Interviewer: How does a binder grip a surface that mixes oily methionines with a tyrosine, a histidine and acidic side chains? That is the problem posed by this site on a DUF305 domain-containing protein from Ponticaulis sp.

The target is: MKTLIASTMLGMAMLASPAALADHHEEHAAKYSVKTSTIGDLLDNPETLAIFEKHLPEIVSHPQIDMGRMMTLGEAQSYEPGMISDEKLEAMDADLAALH

The starting minibinder, of 94 residues, is: SIKLKKKKTITRFLLDALKKLIKIFKEQGDKSAVKKLKKIRKKVKKADKKDDDNLDEVVNIAIELAEFVAGESPELAEKYVAPMLFIIDLVLDN

Predicted starting complex, target first:
Amino acid sequence: MKTLIASTMLGMAMLASPAALADHHEEHAAKYSVKTSTIGDLLDNPETLAIFEKHLPEIVSHPQIDMGRMMTLGEAQSYEPGMISDEKLEAMDADLAALH
Amino acid sequence: SIKLKKKKTITRFLLDALKKLIKIFKEQGDKSAVKKLKKIRKKVKKADKKDDDNLDEVVNIAIELAEFVAGESPELAEKYVAPMLFIIDLVLDN
């Protein structure tokens, strides 16, 4: 398939958490999640990349993966639920949560 | 059929992307882009009405959308079109 996307790299579409903040405990929402982290964010951090490769190697190795960088895996699942199953995303989220 | 399911998945993504892009270009006052995008949406709806498994037809419409948006705005292409092309490639590989 021919793509004309001269997309640059990402850049900037950083979804900042509304407010990180300052609490006495580290009891915050998980830093990474298949529902809130973009594919690009998961690819760009070595620890999350290792988890991504462990559970969904066929996605990480896909030749067009960089075009999906702005999506989350939860969004991609709605279009390919057979390849990206609930079981894989749940296992991945467990590993992502353990990173903190 | 598997091809019919793939066609409907791609069609759903196309229509969702077109809805967002038409809204954006309307807000920018770009009437010619809105007219072109509505034309592409009409092609998608016509292909969908056939209720057949002609996957190539919807993929070609997706390419037409991608080429148009990339020519208009690389930023919008990265945000709305690149994900569409990625999903199409995933769907076709299965």
């Amino acid at each position: 398939m021919k793509t004309l996307i001269a997309s640059t790299m990402l850049g900037m579409a950083m979804l900042a958490s509304p407010a990180a903040l300052a609490d006495h405990h580290e009891e915050h929402a998980a830093k990474y999640s298949v529902k809130t982290s973009t594919i690009g964010d998961l690819l760009d951090n070595p620890e999350t990349l290792a988890i991504f490769e462990k559970h969904l190697p066929e996605i990480v190795s896909h030749p067009q993966i960089d075009m999906g960088r702005m999506m989350t895996l939860g969004e991609a699942q709605s279009y390919e639920p057979g390849m990206i199953s609930d079981e894989k995303l749940e296992a991945m989220d467990a590993d992502l949560a353990a990173l903190h | 059929s598997i091809k019919l399911k793939k066609k409907k998945t791609i069609t759903r993504f196309l229509l969702d992307a077109l809805k967002k892009l038409i809204k954006i270009f309307k807000e920018q006052g770009d009437k010619s882009a809105v007219k072109k995008l509505k034309k592409i949406r009409k092609k998608v709806k016509k292909a969908d009405k056939k209720d057949d498994d002609n996957l190539d037809e919807v993929v070609n419409i997706a390419i037409e959308l991608a080429e148009f948006v990339a020519g208009e705005s690389p930023e919008l292409a990265e945000k709305y079109v690149a994900p569409m092309l990625f999903i199409i490639d995933l769907v076709l590989d299965n």

Designer: Structures and outcomes here all come from computational prediction, with nothing measured. Each step mutates the best binder so far, the incumbent, and its mutations carry forward only if it does better.

Interviewer: What happens to binding with R to W at position 12 and F to H at position 13?

Designer: It likely falls sharply. In helix 1, binder R12 hydrogen-bonds to the backbone of target S78, F13 touches target M71, and both lie against target Y79. The variant has no reliable placement, so I cannot apportion blame.

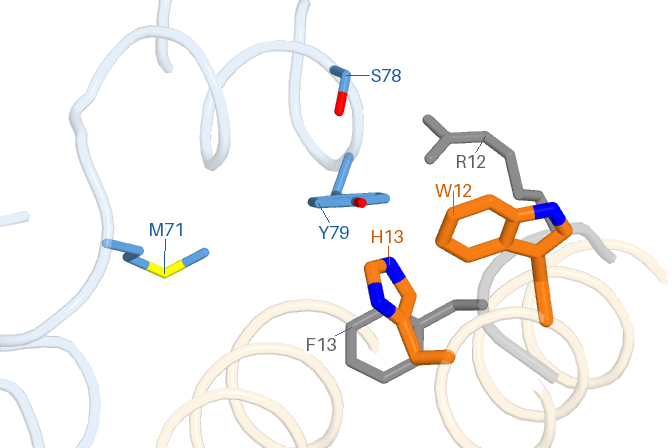
R to W at position 12 and F to H at position 13 near target M71, S78 and Y79, with old side chains gray, new ones orange and target residues blue. Only one of the repeated predictions is pictured each time, with dashes for its possible hydrogen bonds; the text counts only contacts that most of the models share.

Interviewer: Is the effect of F to T at position 13 with I to A at position 87 positive, negative or null?

Designer: Strongly negative, as predicted. Binder T13 only grazes target Y79, while A87, in helix 4, keeps that tyrosine but loses target M71 and A76. Shrinking both side chains probably leaves this hydrophobic patch underfilled.

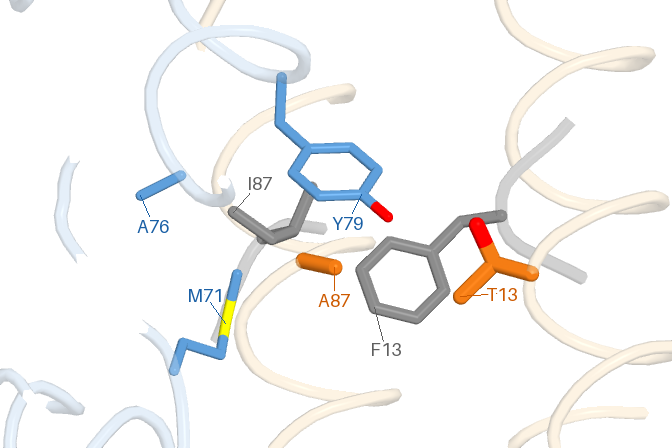
F to T at position 13 and I to A at position 87, with target M71, A76 and Y79.

Interviewer: Label A to T at position 70 with F to K at position 86: gain, loss or neutral?

Designer: A large predicted loss, with no dependable pose. Binder A70, in helix 3, has no steady contact, but F86 nestles among target H62, Q64, I65, M67 and G68. Charged lysine is plausibly a poor substitute for that ring.

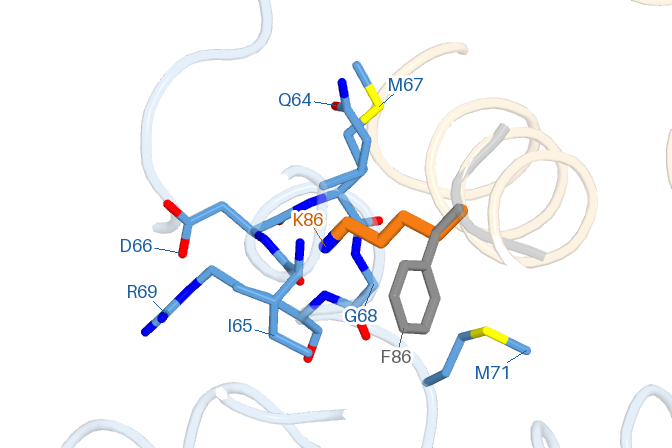
F to K at position 86, overlaid on the earlier pose, with target Q64, I65, M67 and G68.

Interviewer: Do T to E at position 9 and I to K at position 63 leave binding unchanged?

Designer: No, predicted binding drops. Binder T9 rests on target Y79, whereas glutamate sits near target E80, suggesting repulsion. Neither residue at binder position 63 makes steady contact.

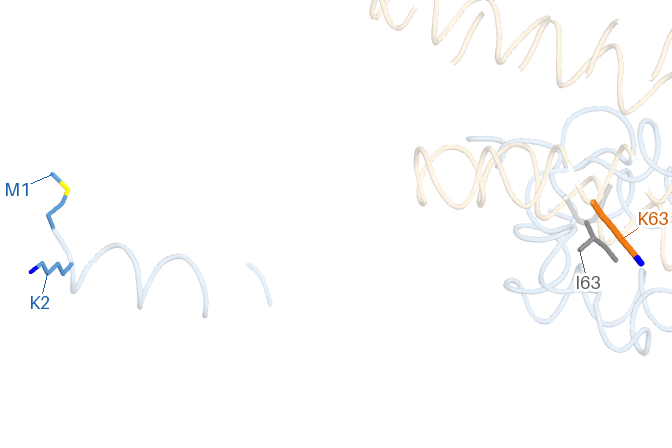
I to K at position 63, with target M1 and K2.

Interviewer: Would D to R at position 93 with N to V at position 94 bind better or worse than the incumbent?

Designer: Worse, by prediction. At the binder's tail, D93 hydrogen-bonds to target H62 and N94 to target E80. Both bonds vanish: arginine only brushes the surface, and valine's side chain cannot hydrogen-bond.

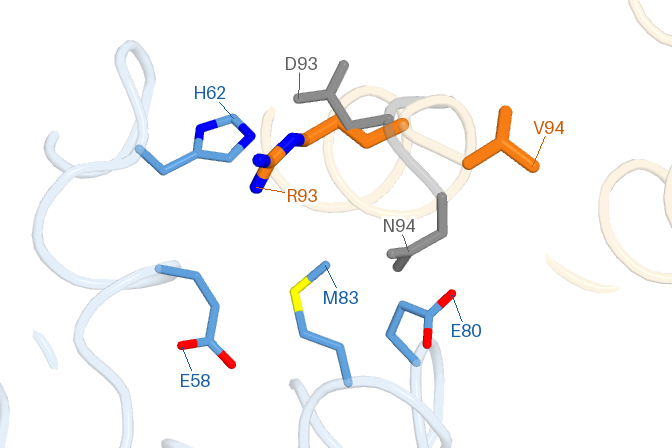
D to R at position 93 and N to V at position 94, with target H62, E80 and M83.

Interviewer: What happens with K to R at position 5 and E to Y at position 78?

Designer: Binding likely rises, and this becomes the incumbent. In helix 4, binder E78 hardly reaches target M70, but tyrosine packs against target A16, L21 and M70. Binder L92 also picks up target M1. Position 5 has no steady contact either way, so the ring's nonpolar packing is the likelier cause, though it is not isolated.

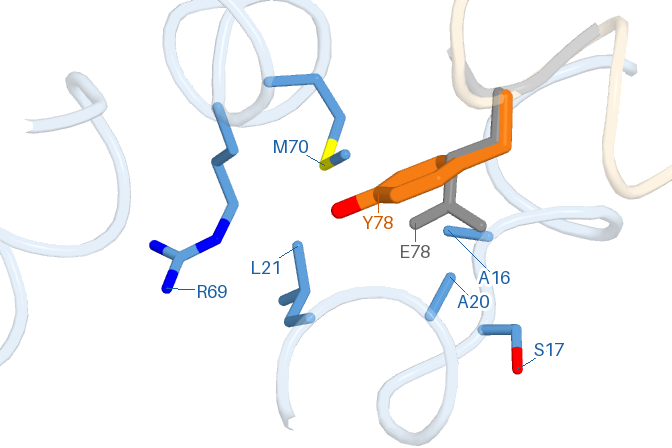
E to Y at position 78, with the old binder overlaid on the new pose, near target A16, L21 and M70.

Interviewer: Is D to I at position 56 with L to Y at position 92 positive, negative or null?

Designer: Negative for predicted affinity. Both positions still touch target M1, and 92 keeps target K2. However, binder D89 loses its salt bridge to target K2, and D93 its hydrogen bond to target H62, so the cost may be indirect.

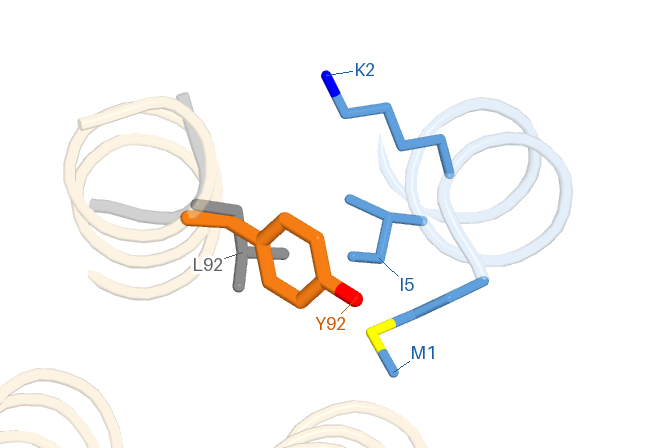
L to Y at position 92, with target M1, K2 and I5.

Interviewer: Gain, loss or neutral for R to W at position 12 with I to L at position 63?

Designer: A predicted loss. Tryptophan still covers target Y79 but gives up arginine's bond to the backbone of target S78, a plausible cause. Binder position 63 keeps target L4 and trades target I5 for T8.

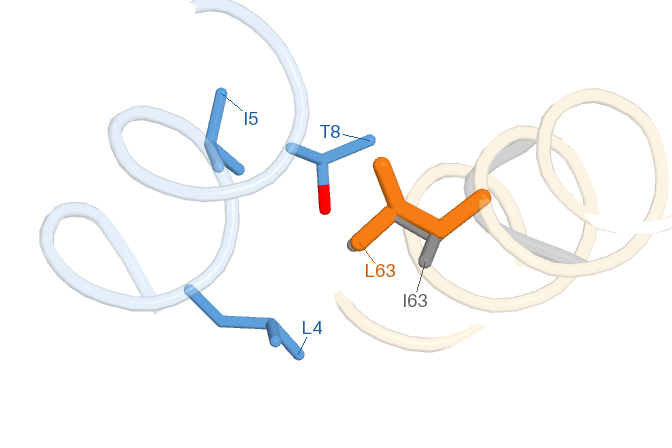
I to L at position 63, with target L4, I5 and T8.

Interviewer: Is binding unchanged by L to S at position 90 and V to N at position 91?

Designer: No, it is expected to plunge, and no convincing pose emerges. In the incumbent, L90 contacts target I59, E80 and M83, and V91 contacts target E80. Polar replacements presumably cannot supply that packing.

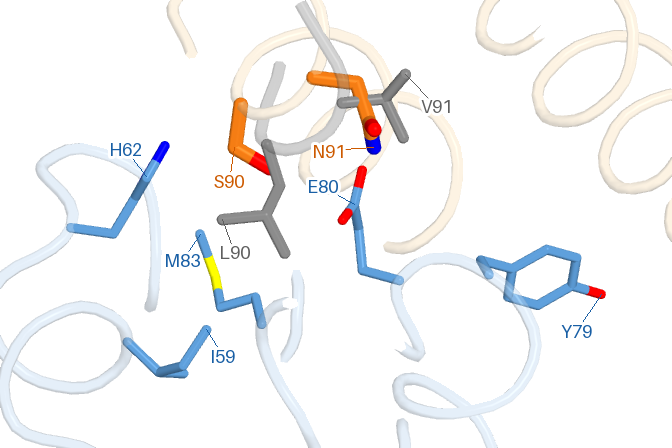
L to S at position 90 and V to N at position 91, overlaid on the earlier pose, with target I59, E80 and M83.

Interviewer: Better or worse with L to T at position 55 and I to L at position 87?

Designer: Far worse, as modelled. Binder position 55 loses target M1, and 87 loses target A76. Helix 1 also sheds contacts with target M71, S78 and Y79. Leucine is as oily as isoleucine, so shape may matter at 87, though the paired mutation clouds this.

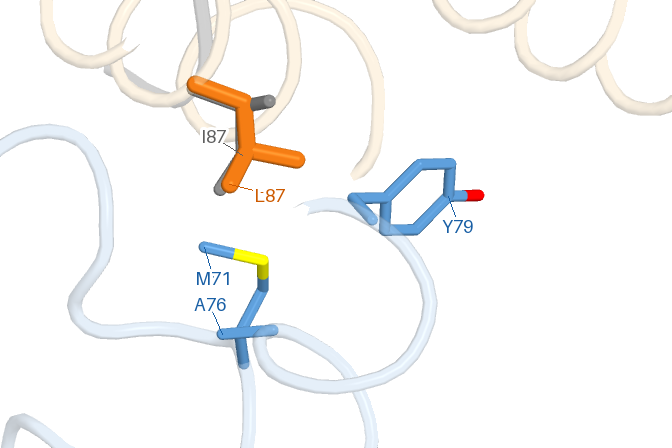
I to L at position 87, with target M71, A76 and Y79.

Interviewer: What happens with K to F at position 79 and V to A at position 91?

Designer: Binding likely declines. Binder K79 leans on target M70 and V91 on target E80, while their replacements scarcely touch them. A more hydrophobic residue need not pack better than lysine's flexible chain.

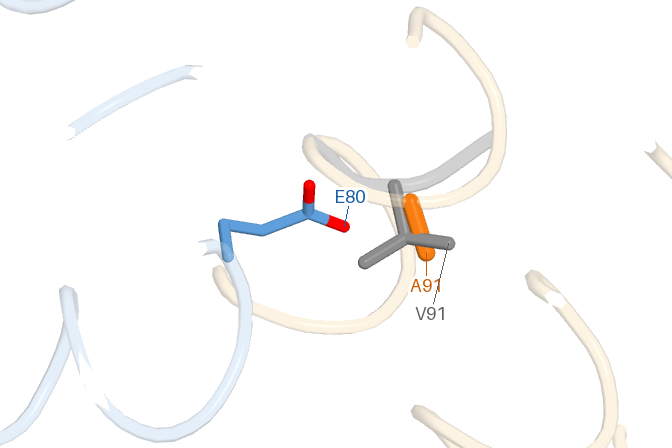
V to A at position 91, with the old binder overlaid on the new pose, near target E80.

Interviewer: Positive, negative or null for R to E at position 5 with A to D at position 70?

Designer: Essentially null in the prediction, so the incumbent stays. Binder position 5 still lacks a steady partner, and 70 goes from skimming target M12 and L15 to packing against M12, with no evident benefit.

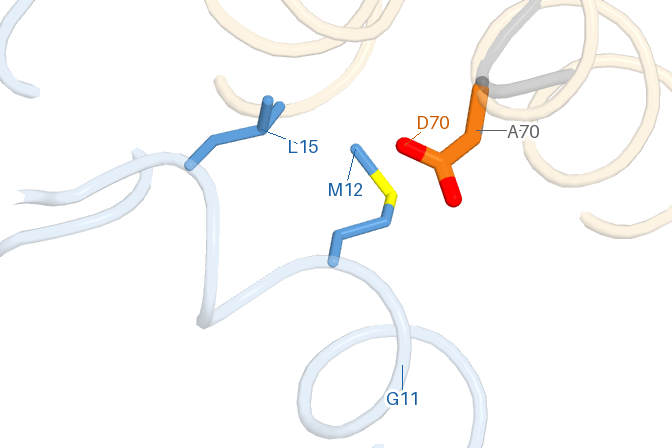
A to D at position 70, with target G11, M12 and L15.

Interviewer: How would you label D to L at position 16 with V to F at position 81?

Designer: A large computed loss, leaving the pose uncertain. Binder D16, in helix 1, hydrogen-bonds to target Y79, which leucine's side chain cannot do. Binder V81 sits against target M12, where phenylalanine may be too bulky.

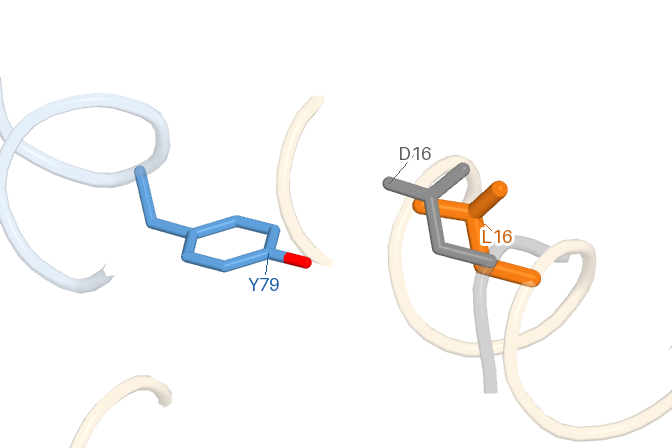
D to L at position 16, with target Y79.

Interviewer: Do L to Y at position 55 and L to W at position 85 leave binding unchanged?

Designer: No, modelled binding weakens. Binder position 55 lets go of target M1, while 85 keeps target M9 and exchanges target T8 for I5 and M67. The new contacts apparently do not repay those lost.

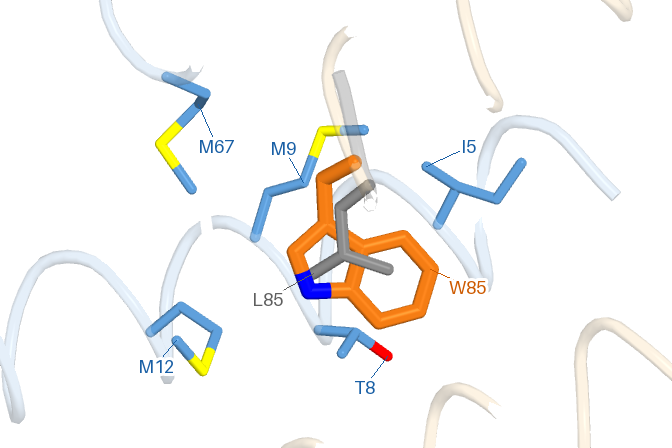
L to W at position 85, with target I5, T8, M9 and M67.

Interviewer: Would L to A at position 55 with A to L at position 77 bind better or worse?

Designer: Worse, by prediction. Binder positions 55 and 59 lose target M1, and 77 and 81 lose target M12. Every replacement of L55 so far forfeits its contact, though always alongside another mutation.

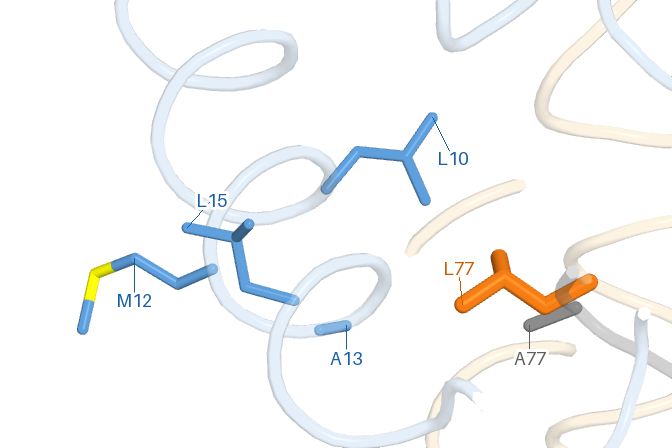
A to L at position 77, with target M12, A13 and L15.

Interviewer: What happens with K to R at position 79 and I to Q at position 87?

Designer: Binding likely falls steeply, with no trustworthy pose. Arginine keeps the charge of binder K79, which touches target M70. I suspect glutamine more, since it puts a polar amide where isoleucine meets target M71, A76 and Y79.

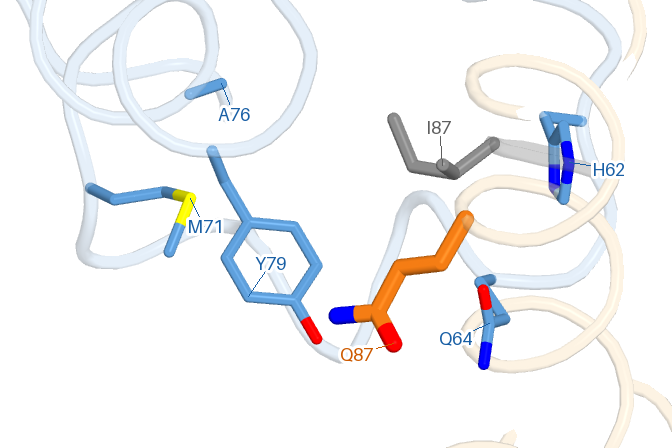
I to Q at position 87, with target M71, A76 and Y79.

Interviewer: Is F to V at position 13 with I to L at position 63 positive, negative or null?

Designer: Positive for predicted affinity, giving a new incumbent. Binder V13 keeps target Y79 but not M71, and L63 keeps target L4 but not I5. Contacts are only lost, so they do not explain the gain. The same leucine appears in an earlier losing pair, and neither mutation earns sole credit.

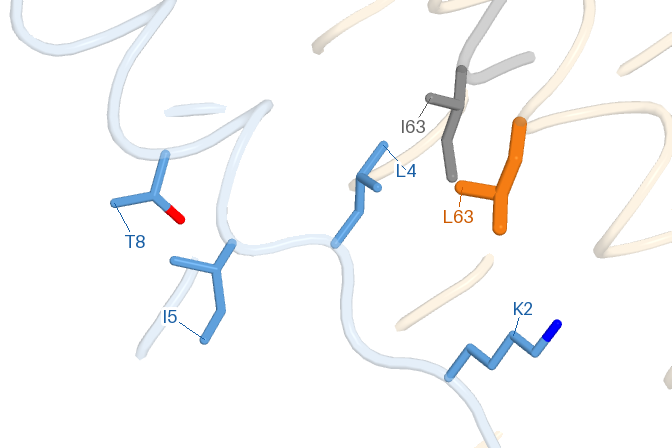
I to L at position 63, with target K2, L4, I5 and T8.

Interviewer: Gain, loss or neutral for L to E at position 63 with L to I at position 92?

Designer: About neutral, as computed, so neither is kept. Binder position 63 moves from target L4 to I5, and 92 leaves target M1, just grazing K2. Binder L90 gains target E80 and M83, perhaps compensating.

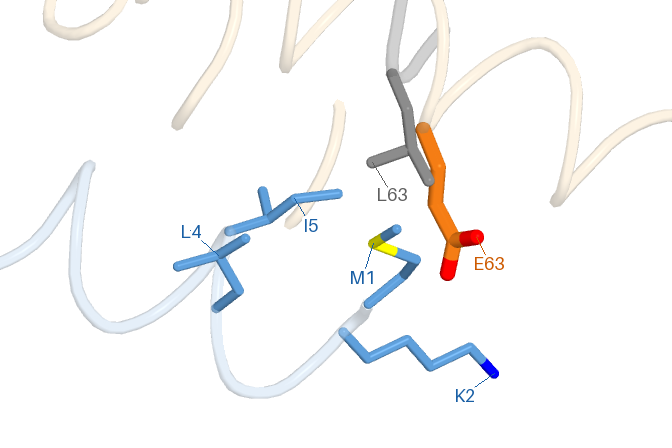
L to E at position 63, with target L4 and I5.

Interviewer: Is binding unchanged by P to R at position 83 and N to G at position 94?

Designer: No, it is predicted to drop. Binder P83 rests on target M71. Arginine keeps that and adds target M70, a backbone hydrogen bond to target M67 and a salt bridge to target E75, while position 94 stays marginal. But the pose shifts, separating binder L63 from target L4 and costing D89 its packing on target H62, which may outweigh the additions.

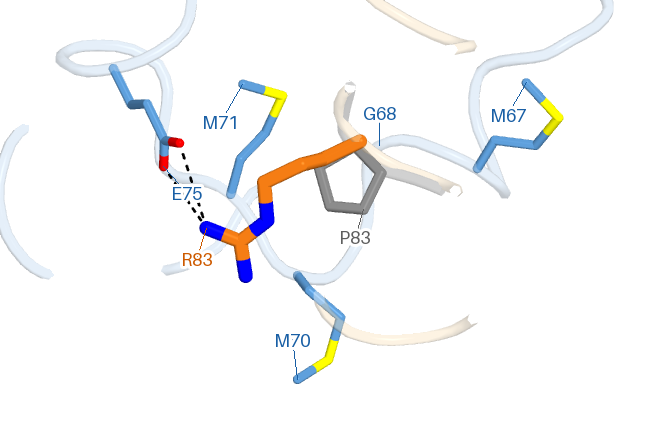
P to R at position 83, with target M67, M70, M71 and E75.

Interviewer: Which design is best overall?

Designer: The one carrying K to R at position 5, F to V at position 13, I to L at position 63 and E to Y at position 78. It has a confidently modelled interface and is predicted to bind far better than the start.

Its sequence is: SIKLRKKKTITRVLLDALKKLIKIFKEQGDKSAVKKLKKIRKKVKKADKKDDDNLDEVVNIALELAEFVAGESPELAYKYVAPMLFIIDLVLDN

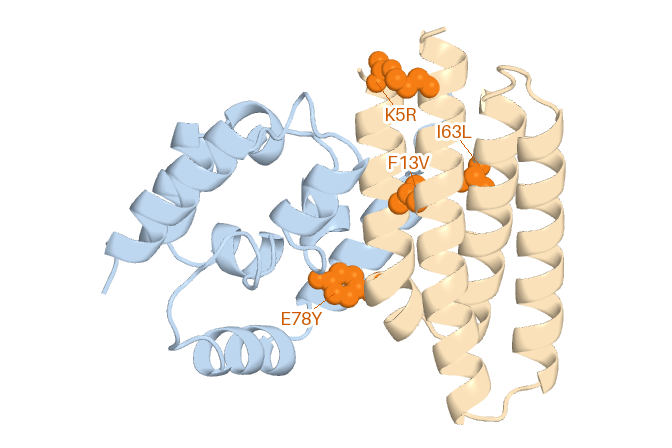
The final complex, with the target pale blue, the binder pale orange and side chains that differ from the start as orange spheres.

Interviewer: So what does this target want from a binder?

Designer: The predictions favor a hydrophobic face on binder helix 4: F86 against the target stretch from H62 to G68, P83 on target M71, I87 among target M71, A76 and Y79, and L90 and V91 alongside. An aromatic Y78 extends that face to target M70.

They also favor polar anchors around it: binder R12 to the backbone of target S78, D16 to target Y79, and D89 and D93 to target H62. Valine suffices at binder position 13, while 5, 63 and 70 look more tolerant.

Because the mutations come in pairs, individual preferences remain inferences. Still, the predictions argue against polar residues at binder positions 86, 87, 90 and 91, reshaping I87, replacing L55, placing an acid at position 9 near target E80, or trading those hydrogen bonds for bulk.